Side-chain changes in a nanobody directed at a Streptomyces cupin

The site on this Streptomyces cupin posed the problem of holding a chemically mixed surface made mostly of loops. Its proline rings and short aliphatic side chains offered only small nonpolar patches, interspersed with acidic groups, polar side chains and exposed backbone. A binder had to cover those patches closely without leaving the polar groups buried and unpaired. Variants of a 116-residue nanobody (VHH) were compared against this surface. All structures and outcomes were computed, and none was tested in the laboratory.

Target sequence: MNIINPSEDRTIKTASAVMYGLAAPSQGSEQVATWKVSVIDGGESPVHVIDKDQIWMPIAGSFEFTVDGETEQISAGQALVVPAGSVRQFRSTGQPLEALVAMQAGALVSIPGTEGANPIPWAV

Starting nanobody sequence: QLQLVESGGGLVQAGGSLRLSCTASGSAFLIGWFRQGPGKEREFVAYIVVRSDFTYYADSVKGRFTISRDNAKNTLYLQMNSLKSEDTAVYYCAAFGADKEDSLVWGKGTRVTVSS

Residues were numbered sequentially along each chain, without an antibody numbering scheme. In the starting model, binder F29, L30, F34, Y47, V49 and F96 gathered around target P119, P121 and V124, near the target's C terminus. Binder F54 lay against target P25 and S26, binder F44 against target L108, and binder Y56 against target G106. Binder R51 formed a salt bridge with target D9, and binder Q36 a hydrogen bond with target E115. From the nanobody's third binding loop (CDR3), K100 met target D9 and I12, D102 met target T14, and L104 met target N118.

Each design was made from, and compared with, the best design up to that point, here called the reference. The starting nanobody was the initial reference.

The change F54S was predicted to destabilize the complex. In the reference, this phenylalanine in the binder's CDR2 loop rested on target P25 and S26, whereas the serine design could not be placed reliably on the target. Aromatic rings pair well with proline, so the loss of that broad face was a plausible cause.

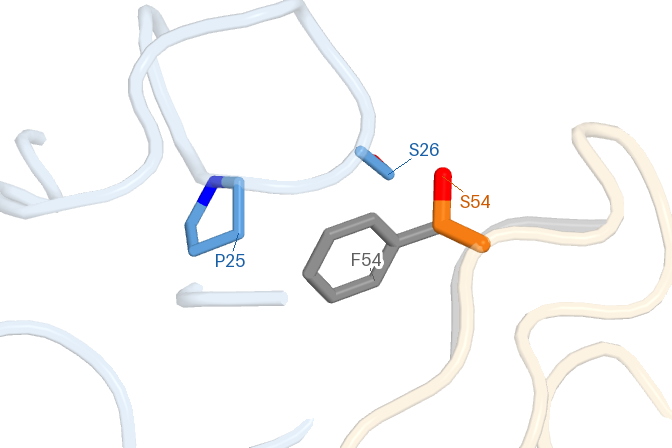
Binder change F54S beside target P25 and S26, with the variant laid onto the reference pose, the old side chain in gray, the new one in orange and target residues in blue. Only one of the repeated predictions is pictured each time, with dashes for its possible hydrogen bonds; the text follows the consensus of the predictions, so the two can differ.

Y47W, in the framework just before CDR2, was predicted to be damaging. The tyrosine had contacted target P119 and V124, and no dependable binding geometry emerged with tryptophan. The change kept an aromatic side chain but enlarged it and removed the hydroxyl, suggesting that aromatic character alone was insufficient here.

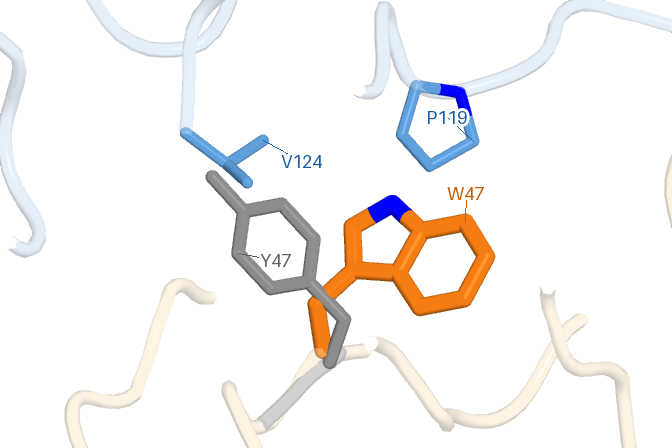
Binder change Y47W near target P119 and V124, with the variant superimposed on the reference pose.

A design carrying F54L was also predicted to form a less stable complex. Leucine kept the position hydrophobic, but the modelled pose was too uncertain to show whether it took over the ring's contacts with target P25 and S26. A branched aliphatic group may have covered this loop less well than a flat ring.

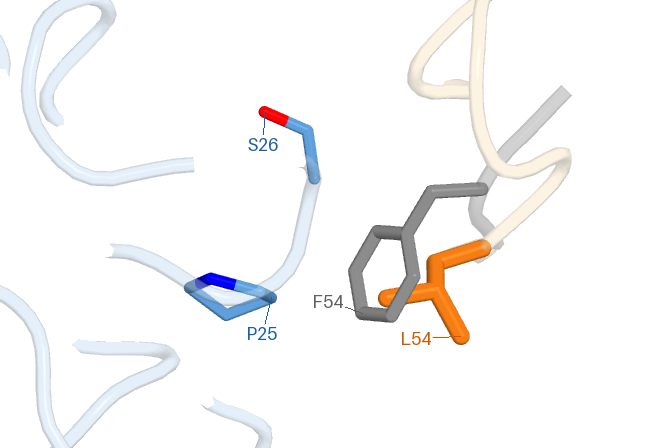
Binder change F54L with target P25 and S26.

In CDR3, L104M was predicted to destabilize the complex. The leucine had lain against target N118, while the methionine design had no well-defined position on the target. The two side chains are similar in size and both nonpolar, so the branched, less flexible shape of leucine may have mattered.

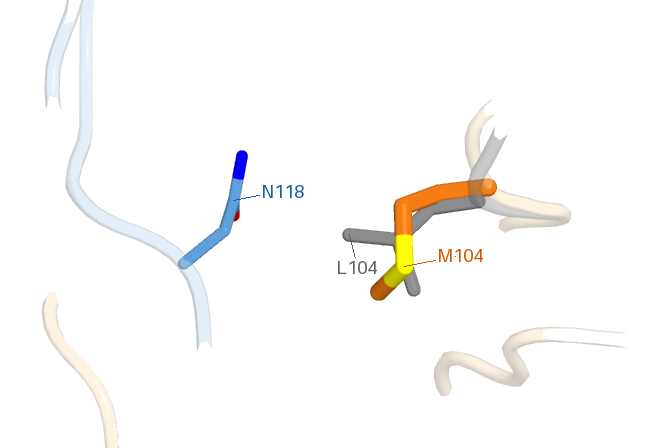
Binder change L104M next to target N118, with the variant placed in the reference pose.

The nearby change D102T was predicted to be damaging. Aspartate had touched target T14, and with threonine the arrangement of the two proteins became uncertain. The change removed a negative charge and introduced a branch next to the backbone, but the original contact, which involved no identified hydrogen bond or salt bridge, did not explain the result.

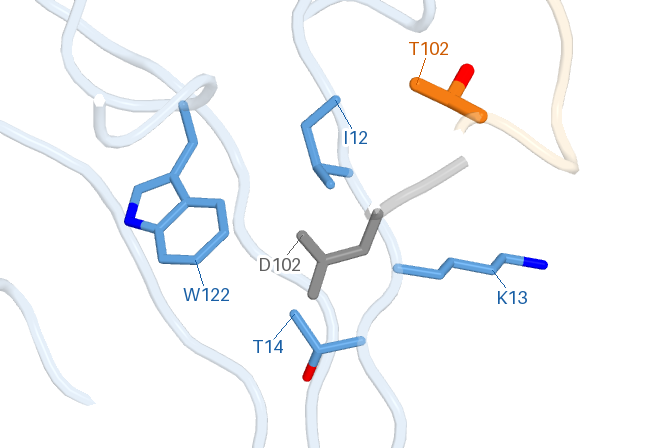
Binder change D102T with target I12, K13, T14 and W122, the variant overlaid on the reference pose.

With F54T, the predicted effect was again destabilizing. The ring that had covered target P25 and S26 gave way to a small polar side chain, and no trustworthy contacts could be assigned. Threonine has a methyl group that serine lacks, but it probably still offered too little surface to this loop.

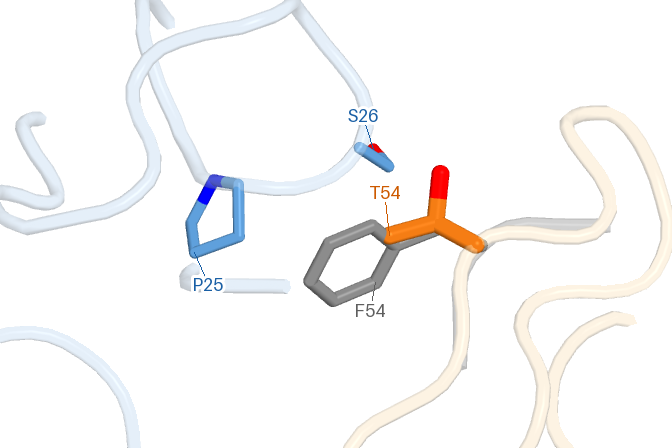
Binder change F54T beside target P25 and S26, with the variant superimposed on the reference pose.

Y47V was predicted to damage the interface. Tyrosine had spanned target P119 and V124, whereas the valine design did not settle into a reliable pose. Although valine is chemically compatible with these nonpolar partners, it may have been too short to reach both from the framework.

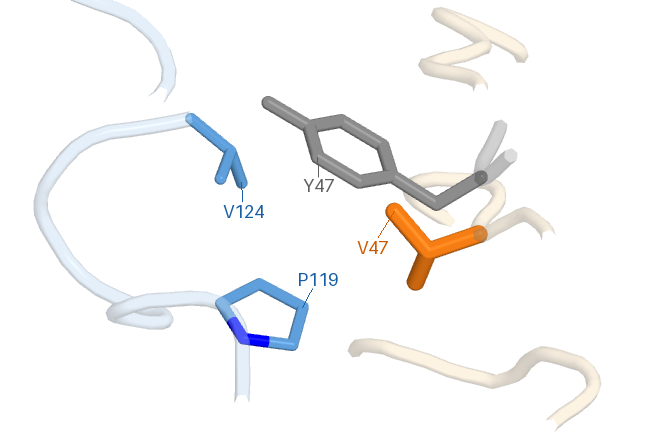
Binder change Y47V with target P119 and V124.

For L104R, the prediction was a destabilized complex. A long, charged side chain replaced the leucine that had met target N118, and the binding mode was left unresolved. Arginine can in principle hydrogen bond to asparagine, but this result and the one for methionine both suggested a preference for the more compact leucine.

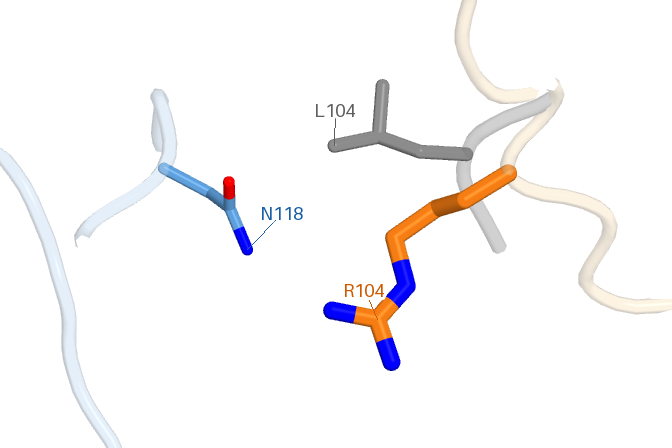
Binder change L104R next to target N118, with the variant laid onto the reference pose.

Y47F, which removed only the hydroxyl, was predicted to be damaging. The ring that had contacted target P119 and V124 remained, yet the nanobody could no longer be positioned with any certainty. This pointed to a role for the hydroxyl, which tryptophan and valine also lacked. No hydrogen bond from it to the target had been identified, however, so the contacts left that role unexplained.

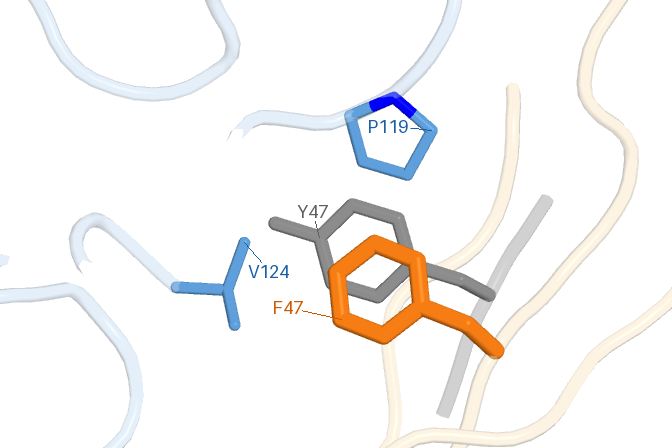
Binder change Y47F with target P119 and V124.

At the end of CDR2, Y56L was predicted to destabilize the complex. The tyrosine had rested on target G106, and the leucine design gave no dependable picture of the interface. Glycine leaves its backbone exposed, and a flat ring may have lain against it more closely than leucine could.

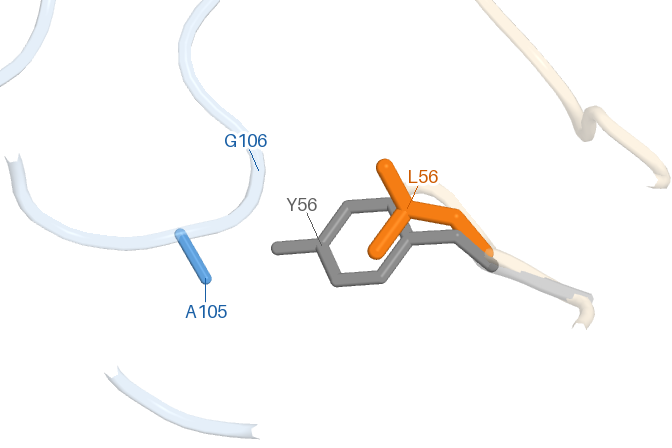
Binder change Y56L near target A105 and G106, with the variant placed in the reference pose.

F29D, in CDR1, was predicted to be damaging, and the starting nanobody remained the reference. Phenylalanine had joined binder L30 and F96 in covering target P121, while the placement of the aspartate design was uncertain. The change probably both removed a favorable contact between ring and proline and put a charge in a nonpolar cluster.

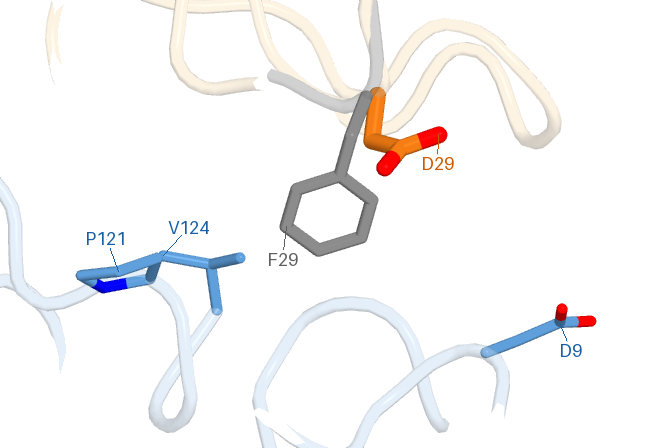
Binder change F29D with target D9, P121 and V124, the variant overlaid on the reference pose.

R51K, in CDR2, was predicted to stabilize the complex, and this design became the reference. Like arginine before it, lysine lay against target D9 and formed a salt bridge with it. Its smaller charged group may have fitted more easily, but the contacts at this position were the same and did not account for the gain.

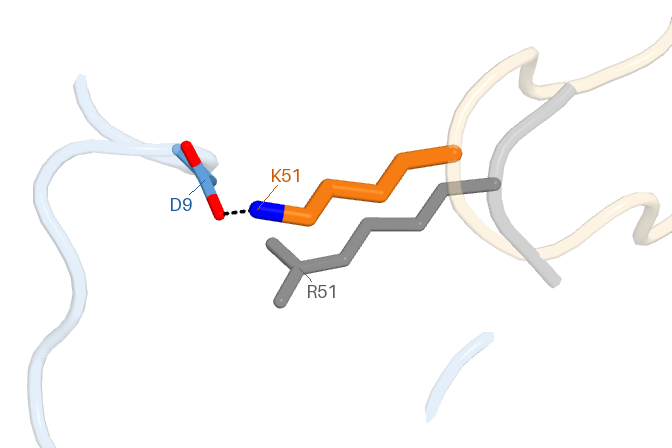
Binder change R51K with target D9.

Added to the R51K reference, F54P was predicted to be strongly damaging and was not kept. Phenylalanine had still contacted target P25 and S26, whereas the proline design had no credible pose. Besides removing the aromatic ring, proline restricts the backbone and lacks an amide hydrogen, so it may also have distorted CDR2.

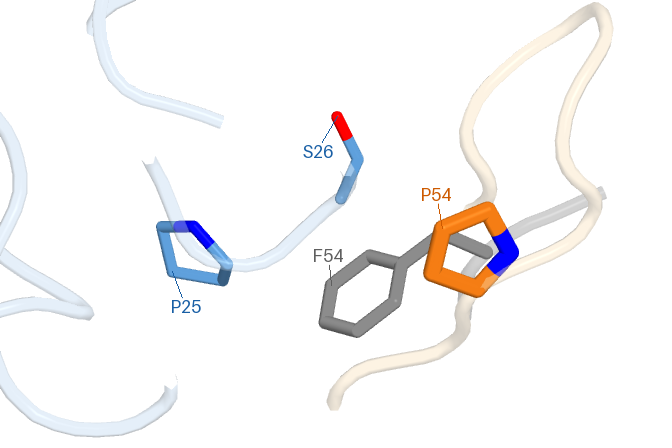
Binder change F54P beside target P25 and S26, with the variant superimposed on the reference pose.

K100Y, in CDR3, was predicted to destabilize the complex severely. In the R51K reference, binder K100 contacted target D9 and I12, and its backbone formed a hydrogen bond with the backbone of target K13. With tyrosine the interface could not be modelled reliably. A bulky, rigid ring may have prevented the loop from approaching this target strand.

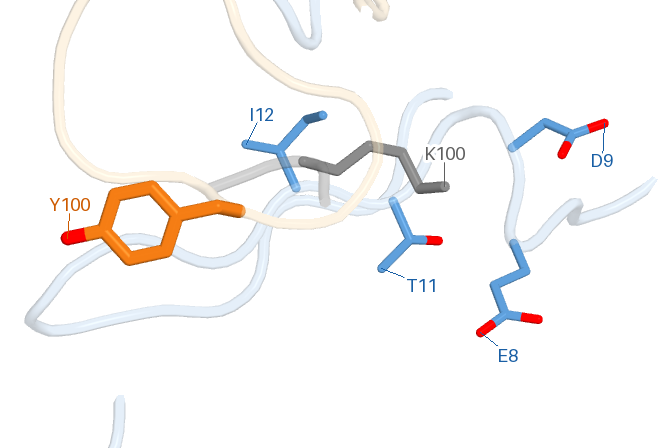
Binder change K100Y near target E8, D9, T11 and I12, with the variant laid onto the reference pose.

F54Y was predicted to be advantageous, making R51K+F54Y the reference. Tyrosine preserved the contacts that phenylalanine had made with target P25 and S26, and binder V49 regained a contact with target S26 seen in the starting model. Together with the serine, leucine, threonine and proline designs, this suggested a need for an aromatic ring. The hydroxyl made no identified hydrogen bond to the target, so the benefit may have come from a subtle adjustment of local packing.

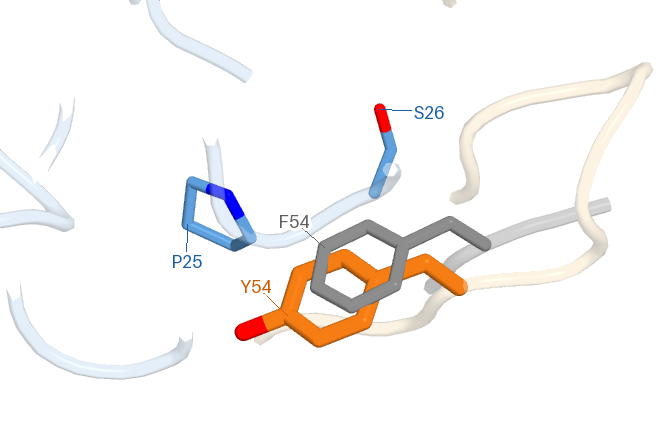
Binder change F54Y with target P25 and S26.

On that reference, K100G was predicted to stabilize the complex and was carried forward. The lysine's contacts with target D9 and I12 were lost, and glycine formed the backbone hydrogen bond with target K13, which R51K+F54Y had lacked. Elsewhere, binder F29 exchanged a contact with target I12 for one with target V124. Lysine had supported the same hydrogen bond in the R51K design, so glycine was not essential for it. Its small size and flexibility may instead have eased the approach to the strand, consistent with the opposite outcome for tyrosine.

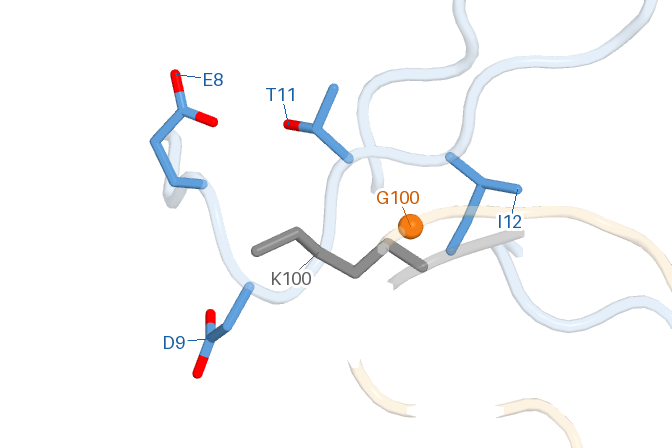
Binder change K100G with target E8, D9, T11 and I12.

The best design overall was R51K+F54Y+K100G, which was predicted to be far more favorable than the starting nanobody and had a well-defined modelled interface.

Final nanobody sequence: QLQLVESGGGLVQAGGSLRLSCTASGSAFLIGWFRQGPGKEREFVAYIVVKSDYTYYADSVKGRFTISRDNAKNTLYLQMNSLKSEDTAVYYCAAFGADGEDSLVWGKGTRVTVSS

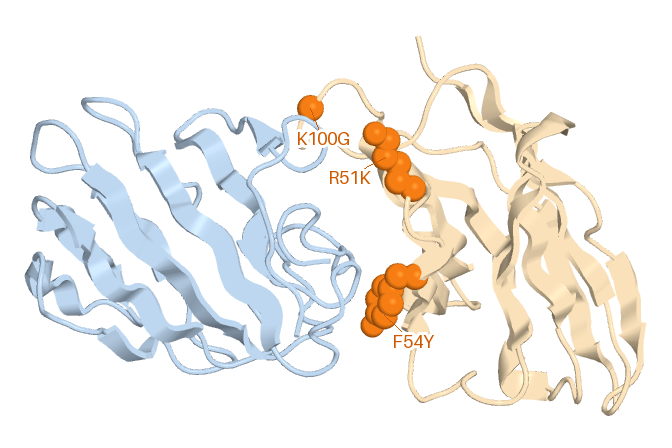
The whole final complex, with the target in pale blue, the binder in pale orange and the side chains that differ from the start as orange spheres.

Taken together, the predictions favored a binder that covered the target's prolines and neighboring nonpolar groups with aromatic and aliphatic side chains. Binder F29, L30, F34, Y47, V49 and F96 carried the interface around target P119, P121 and V124, with tyrosine preferred at binder position 47 even over other aromatics. Against target P25 and S26, binder position 54 did best with an aromatic ring, tyrosine ahead of phenylalanine. Binder Y56, D102 and L104, facing target G106, T14 and N118 respectively, were each preferred to the few alternatives tried.

Among the polar contacts, the predictions favored lysine at binder position 51 for the salt bridge to target D9, and glycine at binder position 100 for backbone pairing with target K13. Binder Q36 and E41 met target E115 in the final model, and binder F44 met target L108, but these positions were not varied, nor were binder L30, F34, V49 and F96. The binder changes that the predictions argued against were loss of the aromatic ring at positions 29, 54 or 56, replacement of Y47 or D102, a long flexible side chain at position 104, and a bulky ring at position 100.